# Reading a Minibinder Interface, One Mutant at a Time

The target is a putative pre-16S rRNA nuclease from Bacteria.

Target sequence: MRILGLDYGEKRMGVAVCDELGLTAQGLPTLIRKTKKQDLETLQKLIDTYNIEKIVIGYPVRLDGTEGIQCDKVNRFCEILAENFSLPIVKWSEELSTKEAEEILINSGVRWRKRKDKIDKLAACLILQGYLDSIGGKE

Starting binder sequence: DEDSEEEYIRKRALFIRIIILVDAVREYLESDDDDDDEEEREEIFEMLEDIEEIIEELEDRYPSIMNRHDKRLLDFFKKKRIELFEKVLKKQ

In silico complex, binder last:
Amino acid sequence: MRILGLDYGEKRMGVAVCDELGLTAQGLPTLIRKTKKQDLETLQKLIDTYNIEKIVIGYPVRLDGTEGIQCDKVNRFCEILAENFSLPIVKWSEELSTKEAEEILINSGVRWRKRKDKIDKLAACLILQGYLDSIGGKE
Amino acid sequence: DEDSEEEYIRKRALFIRIIILVDAVREYLESDDDDDDEEEREEIFEMLEDIEEIIEELEDRYPSIMNRHDKRLLDFFKKKRIELFEKVLKKQ
């Protein structure tokens, strides 16, 4: 079973996919958003190419546990996904901050000029990895 | 247990570092940029060495908190590192 990870954005959406064993996430090229129809066509191609059977999307709950405008936007996007795709959609609230991701990037040896471009891809990858680790750790 | 939680956080950070490094090497391999970036190629080999070192650290320092999923993930990365290393050697 392969799972697609999404980091919602209004102009750019981070995308990740897991391996065929469901162990680890890898980043895919960021989806540059266009029209609703074109975005759904791009997602359909990803679903077909990787035989996706589930979508996991980041659900950015605030530090105090409240849901803000970004969660509302994710909820609306999930409605669109449910109307257009017949597969489970999971909202995943992972608390790994962007600061933690940036610190890990810095410590990894990846050069600064490339780090900005990788942060969006990394976010989707970490959302999906957090989900994979949670379901795998229950074994 | 504060010590147990701290170890889980360190373990998770090490796995995330491997993921980041693997992704960076994969992007290098998928790049159609011309072959003149020897500095970048050397950095990629250093990343592959870092992946191996992190795998060793995970095996040496955290065996008591490695669940079955973690062990499968680690085995996957051992194989992936070898695959990526071979592909980098072939890239000109």

Every structure and every binding outcome below is a computer estimate, worked out from predicted interfaces; nothing here has been measured in a laboratory.

## Helix 1 and helix 3, side by side

What do glutamine in place of Glu27, serine in place of Asn67, tyrosine in place of Leu73 and arginine in place of Phe76 do, together, to the strength of the complex? They are predicted to weaken it greatly, and the model finds no settled placement for the mutant. In the starting design, binder Glu27 forms salt bridges with the target's Lys118 and Lys121, while Leu73 and Phe76 pack against the target's Leu23 and Thr24. One plausible reason is that these substitutions remove a negative charge facing two lysines and put a positive one on a greasy surface, though the four can't be separated.

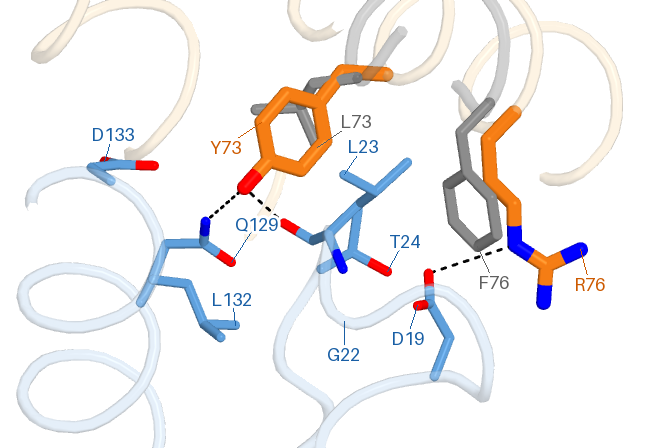
Tyrosine in place of Leu73 and arginine in place of Phe76, with the old side chains in gray, the new ones in orange and target residues including Leu23, Thr24 and Asp133 in blue. Here and below, any dashes link polar atoms that lie close in one sampled model; some don't hold up in repeat predictions, and the text doesn't count them.

Following leucine in place of Arg26, tyrosine in place of Glu39, phenylalanine in place of Arg72 and asparagine in place of Leu73, how does the binder compare with the current lead? It is predicted to bind far worse, again without a reliable pose. Before the change, binder Arg26 lies against the target's Gln26, and Arg72 and Leu73 both rest on the target's Leu23. Glu39 has no steady contact to lose. Asparagine is more polar than leucine, which may cost some greasy packing, but the set doesn't show which substitution matters.

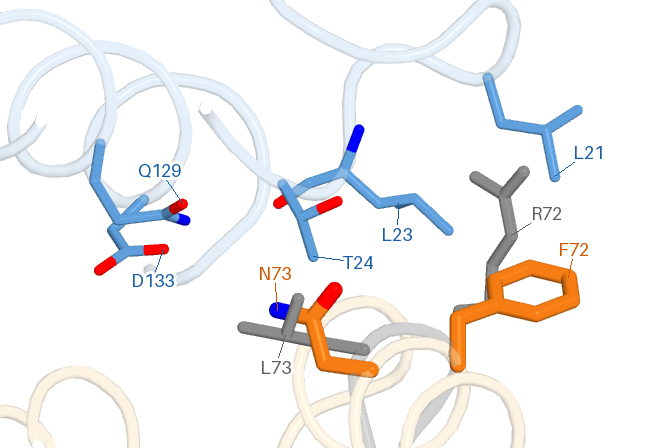
Asparagine in place of Leu73 and phenylalanine in place of Arg72, near the target's Leu23, Thr24 and Asp133.

Do phenylalanine in place of Ile19, arginine in place of Glu40 and aspartate in place of Glu43 make this binder stickier to the target? No, less sticky, by the prediction, and the mutant's pose is uncertain. Ile19 sits on helix 1 against the target's Gln129; Glu43, on helix 2, lies against the target's Arg111. Glu40 touches nothing steadily. The bulkier ring at 19 may fit poorly, but this trio can't settle that.

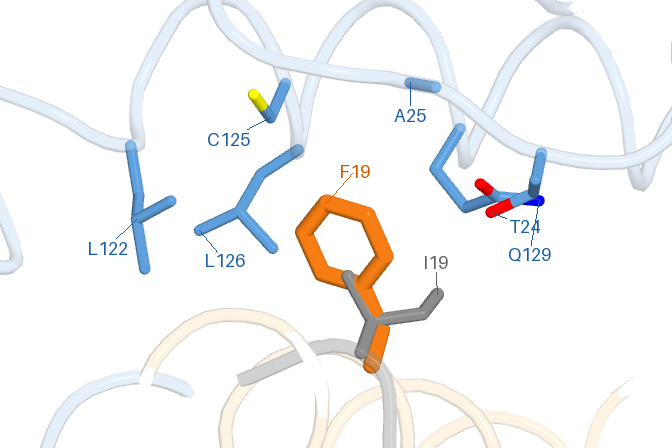
Phenylalanine in place of Ile19, near the target's Leu122, Cys125, Leu126 and Gln129.

Is the mutant with asparagine in place of Arg12, phenylalanine in place of Arg17, glutamine in place of Glu43 and histidine in place of Phe76 likely to gain or lose affinity? It is predicted to lose affinity. This time there is a pose to read, and it has shifted. Arg12 gives up its salt bridge with the target's Glu94, and asparagine finds no steady replacement. Phe17 trades the target's Ile104 for Leu105 and Trp112. His76 keeps only Leu23, where Phe76 also covers Asp19 and Thr24. Elsewhere, binder Ile16 loses Ile104 and His69 loses Leu23. The new aromatic contacts apparently don't make up for the lost charge pair and packing.

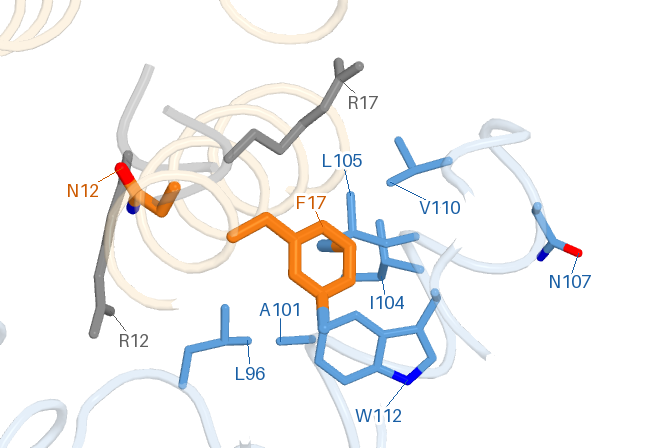
Phenylalanine in place of Arg17 and asparagine in place of Arg12, near the target's Leu96, Ile104, Leu105 and Trp112.

## The flank of helix 1

What is the binding outcome of glutamine in place of Leu21? No meaningful shift is predicted. Leu21 has no steady target contact in the starting design, which is still the current lead. Glutamine's side chain hydrogen-bonds to the backbone of the target's Ser108, and nearby binder Arg17 gains a hydrogen bond to the backbone of Asn107. Polar contacts at an exposed edge may simply repay what they cost in lost contact with water.

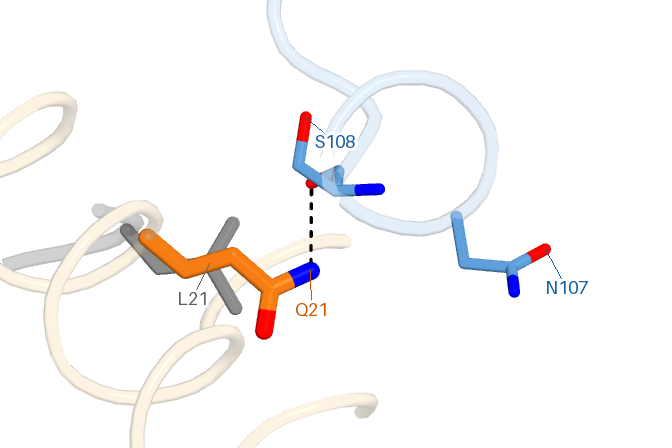
Glutamine in place of Leu21, near the target's Asn107 and Ser108.

What do glutamate in place of Asp23, tryptophan in place of Glu27 and asparagine in place of Leu73 do to the strength of the complex? Nothing notable, according to the prediction, although the pose shifts. Glu23 now packs on the target's Leu122 and Cys125, where Asp23 makes only slight contact. Trp27 loses the salt bridges with Lys118 and Lys121 but packs on Lys118, Leu105 and Leu122. Asn73 keeps Leu23 and adds hydrogen bonds to its backbone and to Thr24. Binder Ile16 loses Ile104. Gains and losses appear to balance, so asparagine at 73 is not ruinous in every setting.

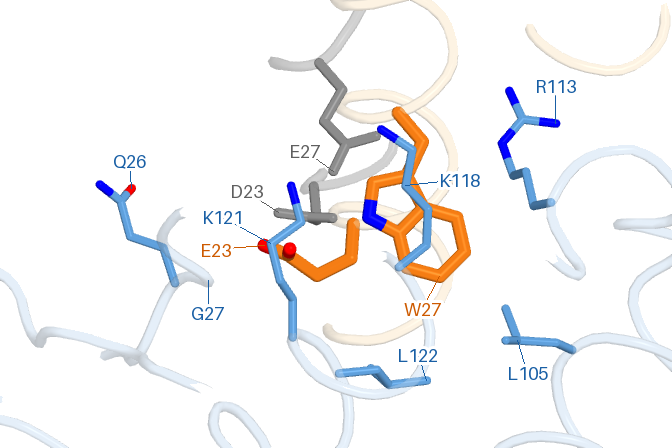
Tryptophan in place of Glu27 and glutamate in place of Asp23, near the target's Leu105, Lys118, Lys121 and Leu122.

## Positions 73 and 69 on helix 3

Following tryptophan in place of Leu73, how does the binder compare with the current lead? It is predicted to bind far worse, with no dependable pose. Leu73 packs on the target's Leu23 and Thr24, and this is the only substitution, so the loss belongs to it. Tryptophan is nonpolar enough for such a surface but much larger than leucine; the likely problem is size.

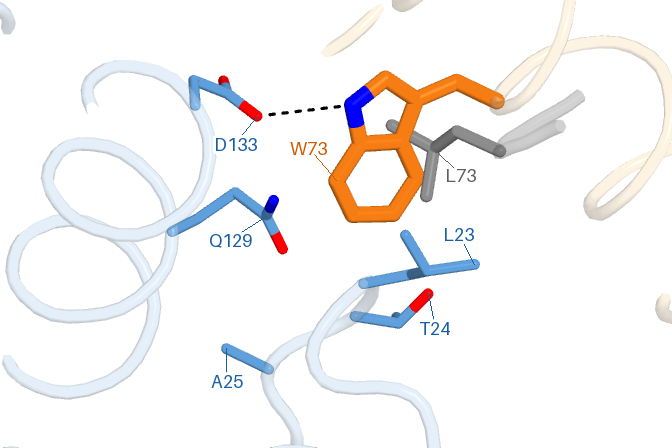
Tryptophan in place of Leu73, near the target's Leu23, Thr24, Gln129 and Asp133.

Does phenylalanine in place of His69 make this binder stickier to the target? Yes, stickier, by the prediction. His69 packs on the target's Leu23, Asp133 and Gly136 and hydrogen-bonds to Asp133. Phe69 gives up that hydrogen bond, keeps all three packing contacts and adds Leu132. A nonpolar ring probably suits the leucines here better than a polar one. With only one substitution made, the gain is its own, and Phe69 is carried forward in the new current lead.

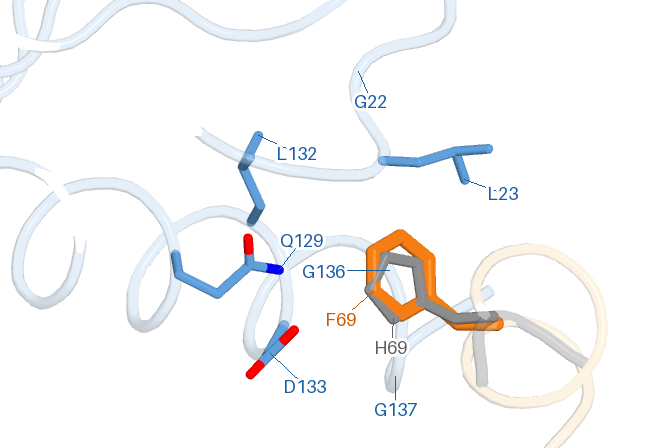
Phenylalanine in place of His69, near the target's Leu23, Leu132, Asp133 and Gly136.

## Across all three helices

Is the mutant with valine in place of Ile16, tyrosine in place of Glu43, phenylalanine in place of Met47 and isoleucine in place of Leu73 likely to gain or lose affinity? It is predicted to lose a great deal, and its pose can't be trusted. In the current lead, Ile16 packs on the target's Ile104 and Leu126, Met47 on Val110, and Leu73 on Leu23 and Thr24; Glu43 only grazes Arg111. Most of these swaps stay nonpolar, so changed shape and size may matter, but no single position can be blamed.

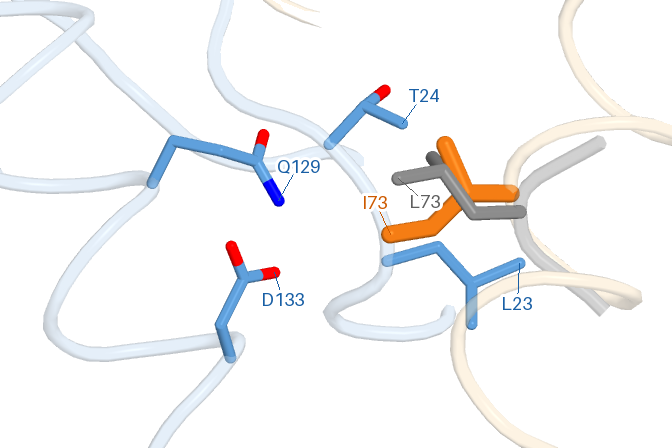
Isoleucine in place of Leu73, near the target's Leu23, Thr24, Gln129 and Asp133.

What is the binding outcome of asparagine in place of Arg12, leucine in place of Glu27 and histidine in place of Phe76? A large reduction is predicted, and the model can't place the mutant with confidence. The current lead has Arg12 paired with the target's Glu94, Glu27 paired with Lys118 and Lys121, and Phe76 packed on Asp19, Leu23 and Thr24. Two of the substitutions remove charges that face opposite charges on the target, a likely part of the cost, though not one that can be isolated here.

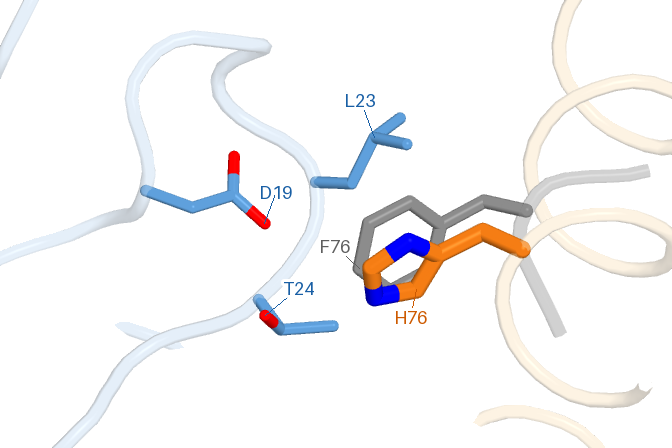
Histidine in place of Phe76, near the target's Asp19, Leu23 and Thr24.

## The middle of helix 1

What does glutamine in place of Asp23 do to the strength of the complex? Nothing notable is predicted. Asp23 makes only slight contact with the target's Gly27. Gln23 hydrogen-bonds through its side chain to the backbone of Gly27 and packs on Leu122. Meanwhile, binder Glu27 still packs on Lys118 but loses its salt bridge with it. The new hydrogen bond and the lost charge pair may roughly cancel.

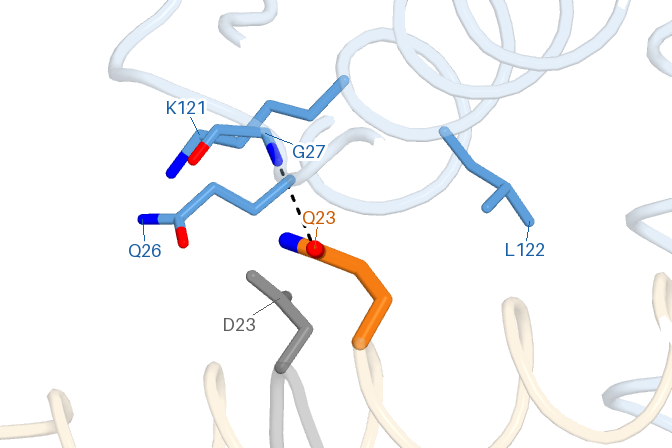
Glutamine in place of Asp23, near the target's Gln26, Gly27, Lys121 and Leu122.

Following glutamate in place of Ile20, alanine in place of Leu21, glutamine in place of Glu39 and glutamine in place of Glu43, how does the binder compare with the current lead? It is predicted to bind far worse, with no convincing pose. Ile20 packs on the target's Ile104, Leu105, Ser108 and Leu122, whereas the other three positions have slight contact or none that lasts. A charged side chain among those greasy neighbors is the likeliest culprit, but it isn't tested alone.

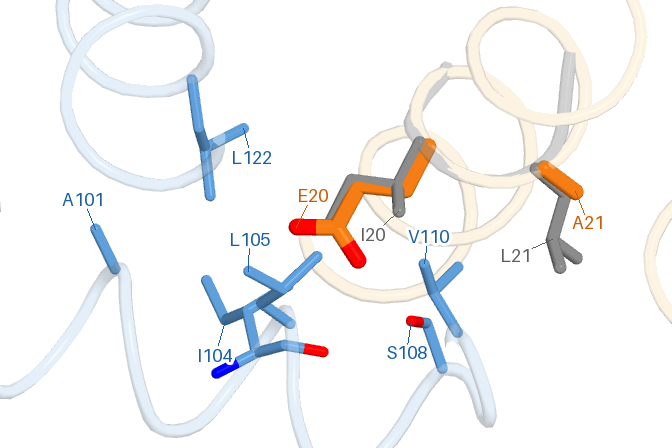
Glutamate in place of Ile20 and alanine in place of Leu21, laid onto the earlier design's pose near the target's Ile104, Leu105, Val110 and Leu122.

## Position 69 again, with its neighbors

Do leucine in place of Ala24, serine in place of Arg26, tryptophan in place of Glu43 and lysine in place of Phe69 make this binder stickier to the target? No, far less sticky, by the prediction, and no firm pose emerges. Phe69 packs on the target's Leu23, Leu132, Asp133 and Gly136, and Arg26 lies against Gln26. Ala24 and Glu43 make only light contact. Lysine swaps a nonpolar ring for a charged chain, which probably suits the two leucines badly, though the other substitutions may share the blame.

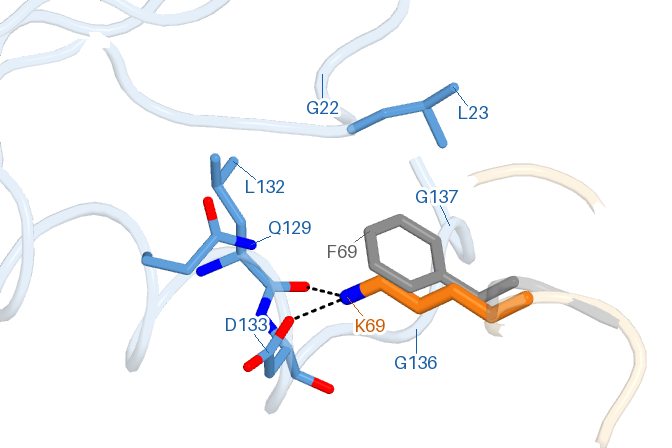
Lysine in place of Phe69, near the target's Leu23, Leu132, Asp133 and Gly136.

Is the mutant with valine in place of Ile20, histidine in place of Phe77 and glutamine in place of Lys80 likely to gain or lose affinity? It is predicted to gain affinity. Val20 keeps the target's Ser108 and Leu122 but drops Ile104 and Leu105. His77 still packs on Thr24, as Phe77 does, and position 80 has no steady contact before or after. Binder Ile19 picks up Cys125. These contacts don't explain the gain, and it can't be assigned to any one substitution. All three are carried forward in the new current lead.

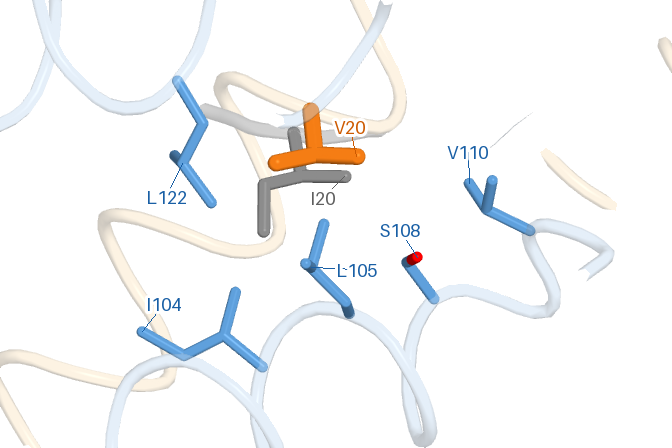
Valine in place of Ile20, near the target's Ile104, Leu105, Ser108 and Leu122.

What is the binding outcome of lysine in place of Arg12, leucine in place of Ile19, aspartate in place of Glu27 and histidine in place of Phe69? A reduction is predicted. Arg12, which in the current lead pairs with the target's Asp133, becomes a lysine that only brushes Leu96. Leu19 keeps Gln129 but loses Cys125. Asp27 preserves both lysine salt bridges. His69 regains its hydrogen bond with Asp133 but loses Leu132, while binder Met47 gains Val110. The lost charge pair and the more polar ring at 69 may both contribute.

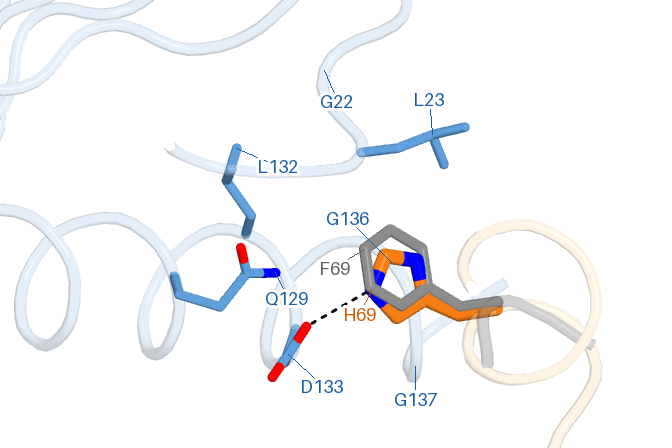
Histidine in place of Phe69, near the target's Leu23, Leu132, Asp133 and Gly136.

## The greasy face of helix 1

What do lysine in place of Ile19, methionine in place of Val20, arginine in place of Leu73 and tryptophan in place of Phe76 do to the strength of the complex? They are predicted to weaken it severely, and the pose is lost. Ile19 packs on the target's Cys125 and Gln129, Val20 on Ser108 and Leu122, and Leu73 and Phe76 share Leu23 and Thr24. Two new positive charges on largely nonpolar contact surfaces are a reasonable suspicion, not a proven cause.

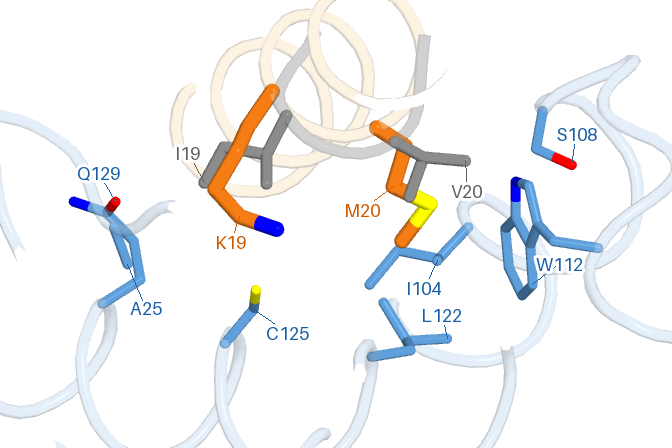
Methionine in place of Val20 and lysine in place of Ile19, near the target's Ser108, Leu122, Cys125 and Gln129.

Following lysine in place of Ile9, leucine in place of Ile16, tryptophan in place of Val20 and serine in place of Leu73, how does the binder compare with the current lead? It is predicted to bind worse. Leu16 keeps the target's Ile104 and Leu126 and adds Gln129, and Trp20 keeps Ser108 and Leu122. Position 9 stays clear of the target. Ser73, however, only grazes Leu23 and loses Thr24. Binder Arg12 gains a salt bridge with Glu100, while Asp23 loses one with Lys121 and Phe76 loses Thr24. The small, polar serine probably leaves packing unfilled, though it isn't tested alone.

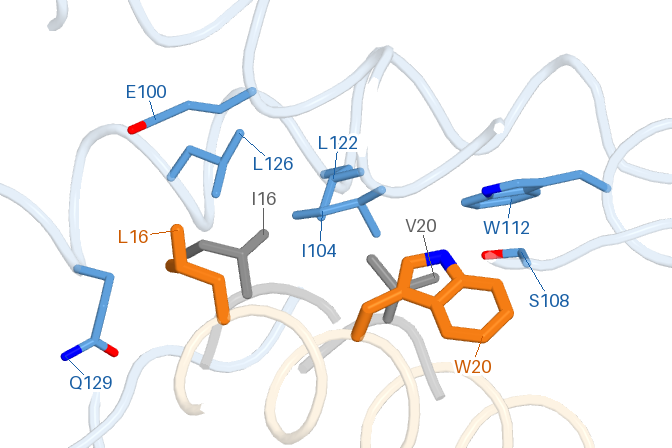
Tryptophan in place of Val20 and leucine in place of Ile16, near the target's Ile104, Leu122, Leu126 and Gln129.

Do leucine in place of Ile19, glutamine in place of Asp23, methionine in place of Ala24 and tyrosine in place of His77 make this binder stickier to the target? Yes, stickier, by the prediction. Leu19 keeps the target's Gln129 but loses Cys125. Gln23 exchanges salt bridges with Lys118 and Lys121 for a side-chain hydrogen bond to the backbone of Gly27. Met24 reaches Leu105 and Val110, where Ala24 has no steady contact, and Tyr77 keeps Thr24 while adding a hydrogen bond to it. The extra nonpolar reach at 24 and the added bond at 77 may help, but the four share the credit. All are carried forward in the new current lead.

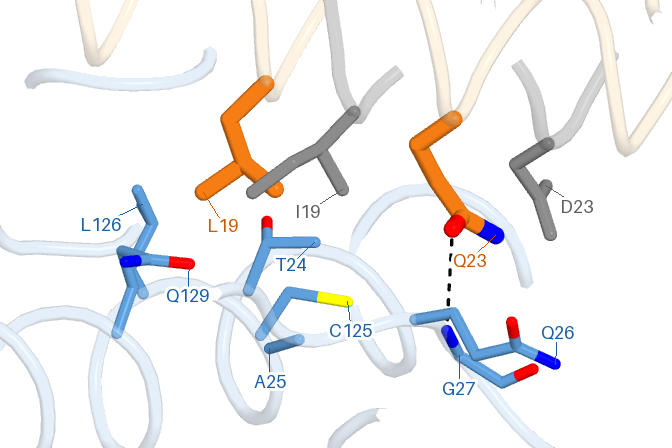
Leucine in place of Ile19 and glutamine in place of Asp23, near the target's Gly27, Cys125, Leu126 and Gln129.

Is the mutant with phenylalanine in place of Leu19 likely to gain or lose affinity? It is predicted to lose a great deal, even though position 19 itself gains contacts. Phe19 packs on the target's Ala25, Cys125, Leu126 and Gln129, where Leu19 has only Gln129. Around it, Gln23 loses its hydrogen bond to Gly27, Met24 loses Val110 and Leu73 loses Thr24. The larger ring probably disturbs its neighbors, and a longer contact list at one position doesn't guarantee a better interface.

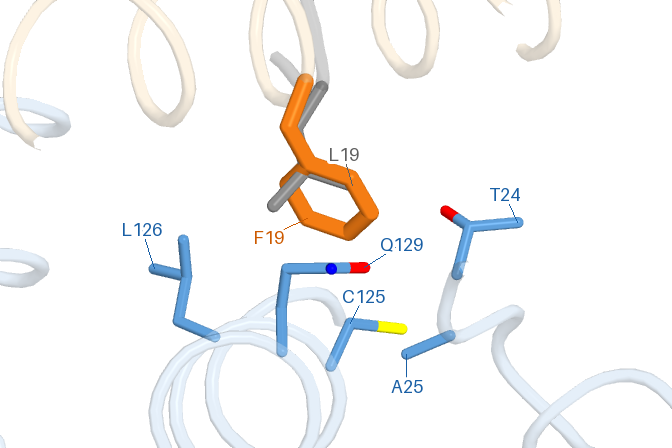
Phenylalanine in place of Leu19, near the target's Ala25, Cys125, Leu126 and Gln129.

## The assembled interface

The current lead therefore stands as the best design, and it is predicted to bind far better than the start. It carries Leu19, Val20, Gln23, Met24, Phe69, Tyr77 and Gln80.

Final binder sequence: DEDSEEEYIRKRALFIRILVLVQMVREYLESDDDDDDEEEREEIFEMLEDIEEIIEELEDRYPSIMNRFDKRLLDFYKKQRIELFEKVLKKQ

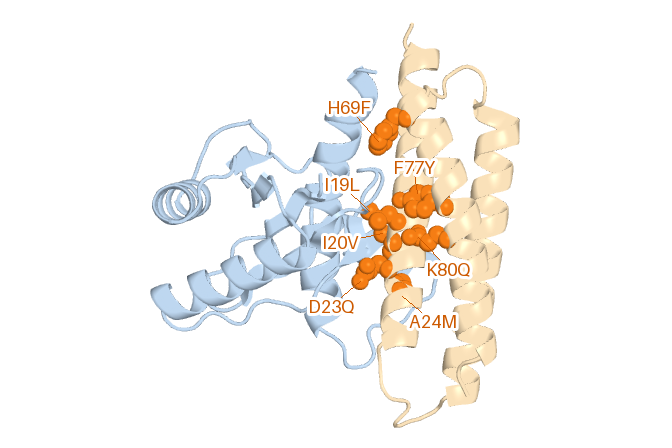
The whole final complex, with the target in pale blue, the binder in pale orange and the side chains that differ from the start as orange spheres.

## What this target wants from a binder

The predictions favor a nonpolar patch on helix 3, set against the target's Leu23 and Thr24. The clearest lesson is at 69, where phenylalanine beats histidine on its own; histidine and lysine later appear there only in losing sets. Position 73 favors leucine. Tryptophan alone is very costly, and tyrosine, isoleucine, arginine and serine appear only in losing sets, though asparagine holds level in one combination. Phenylalanine at 76 is the safe choice, since arginine, histidine and tryptophan all come with losses. At 77, an aromatic ring that can also hydrogen-bond to Thr24 looks suitable, on evidence from combinations.

Helix 1 wants medium-sized nonpolar side chains at 16, 19 and 20, facing target residues such as Ile104, Leu122 and Leu126. Phenylalanine at 19 is clearly too much in the final setting. Glutamate, methionine and tryptophan at 20 appear only in losing sets. Methionine at 24 and glutamine at 23 belong to the best design, but glutamine alone changes little in an earlier one.

Charge belongs at the rim. An acid at 27 suits the target's Lys118 and Lys121, although tryptophan is tolerated once. Arginine at 12 and glutamate at 43 are best left alone: every replacement tried there comes in a losing set, without proof that it is the cause. Above all, the predictions advise against placing charge on the greasy patch, or forcing large rings into positions that a leucine already fills.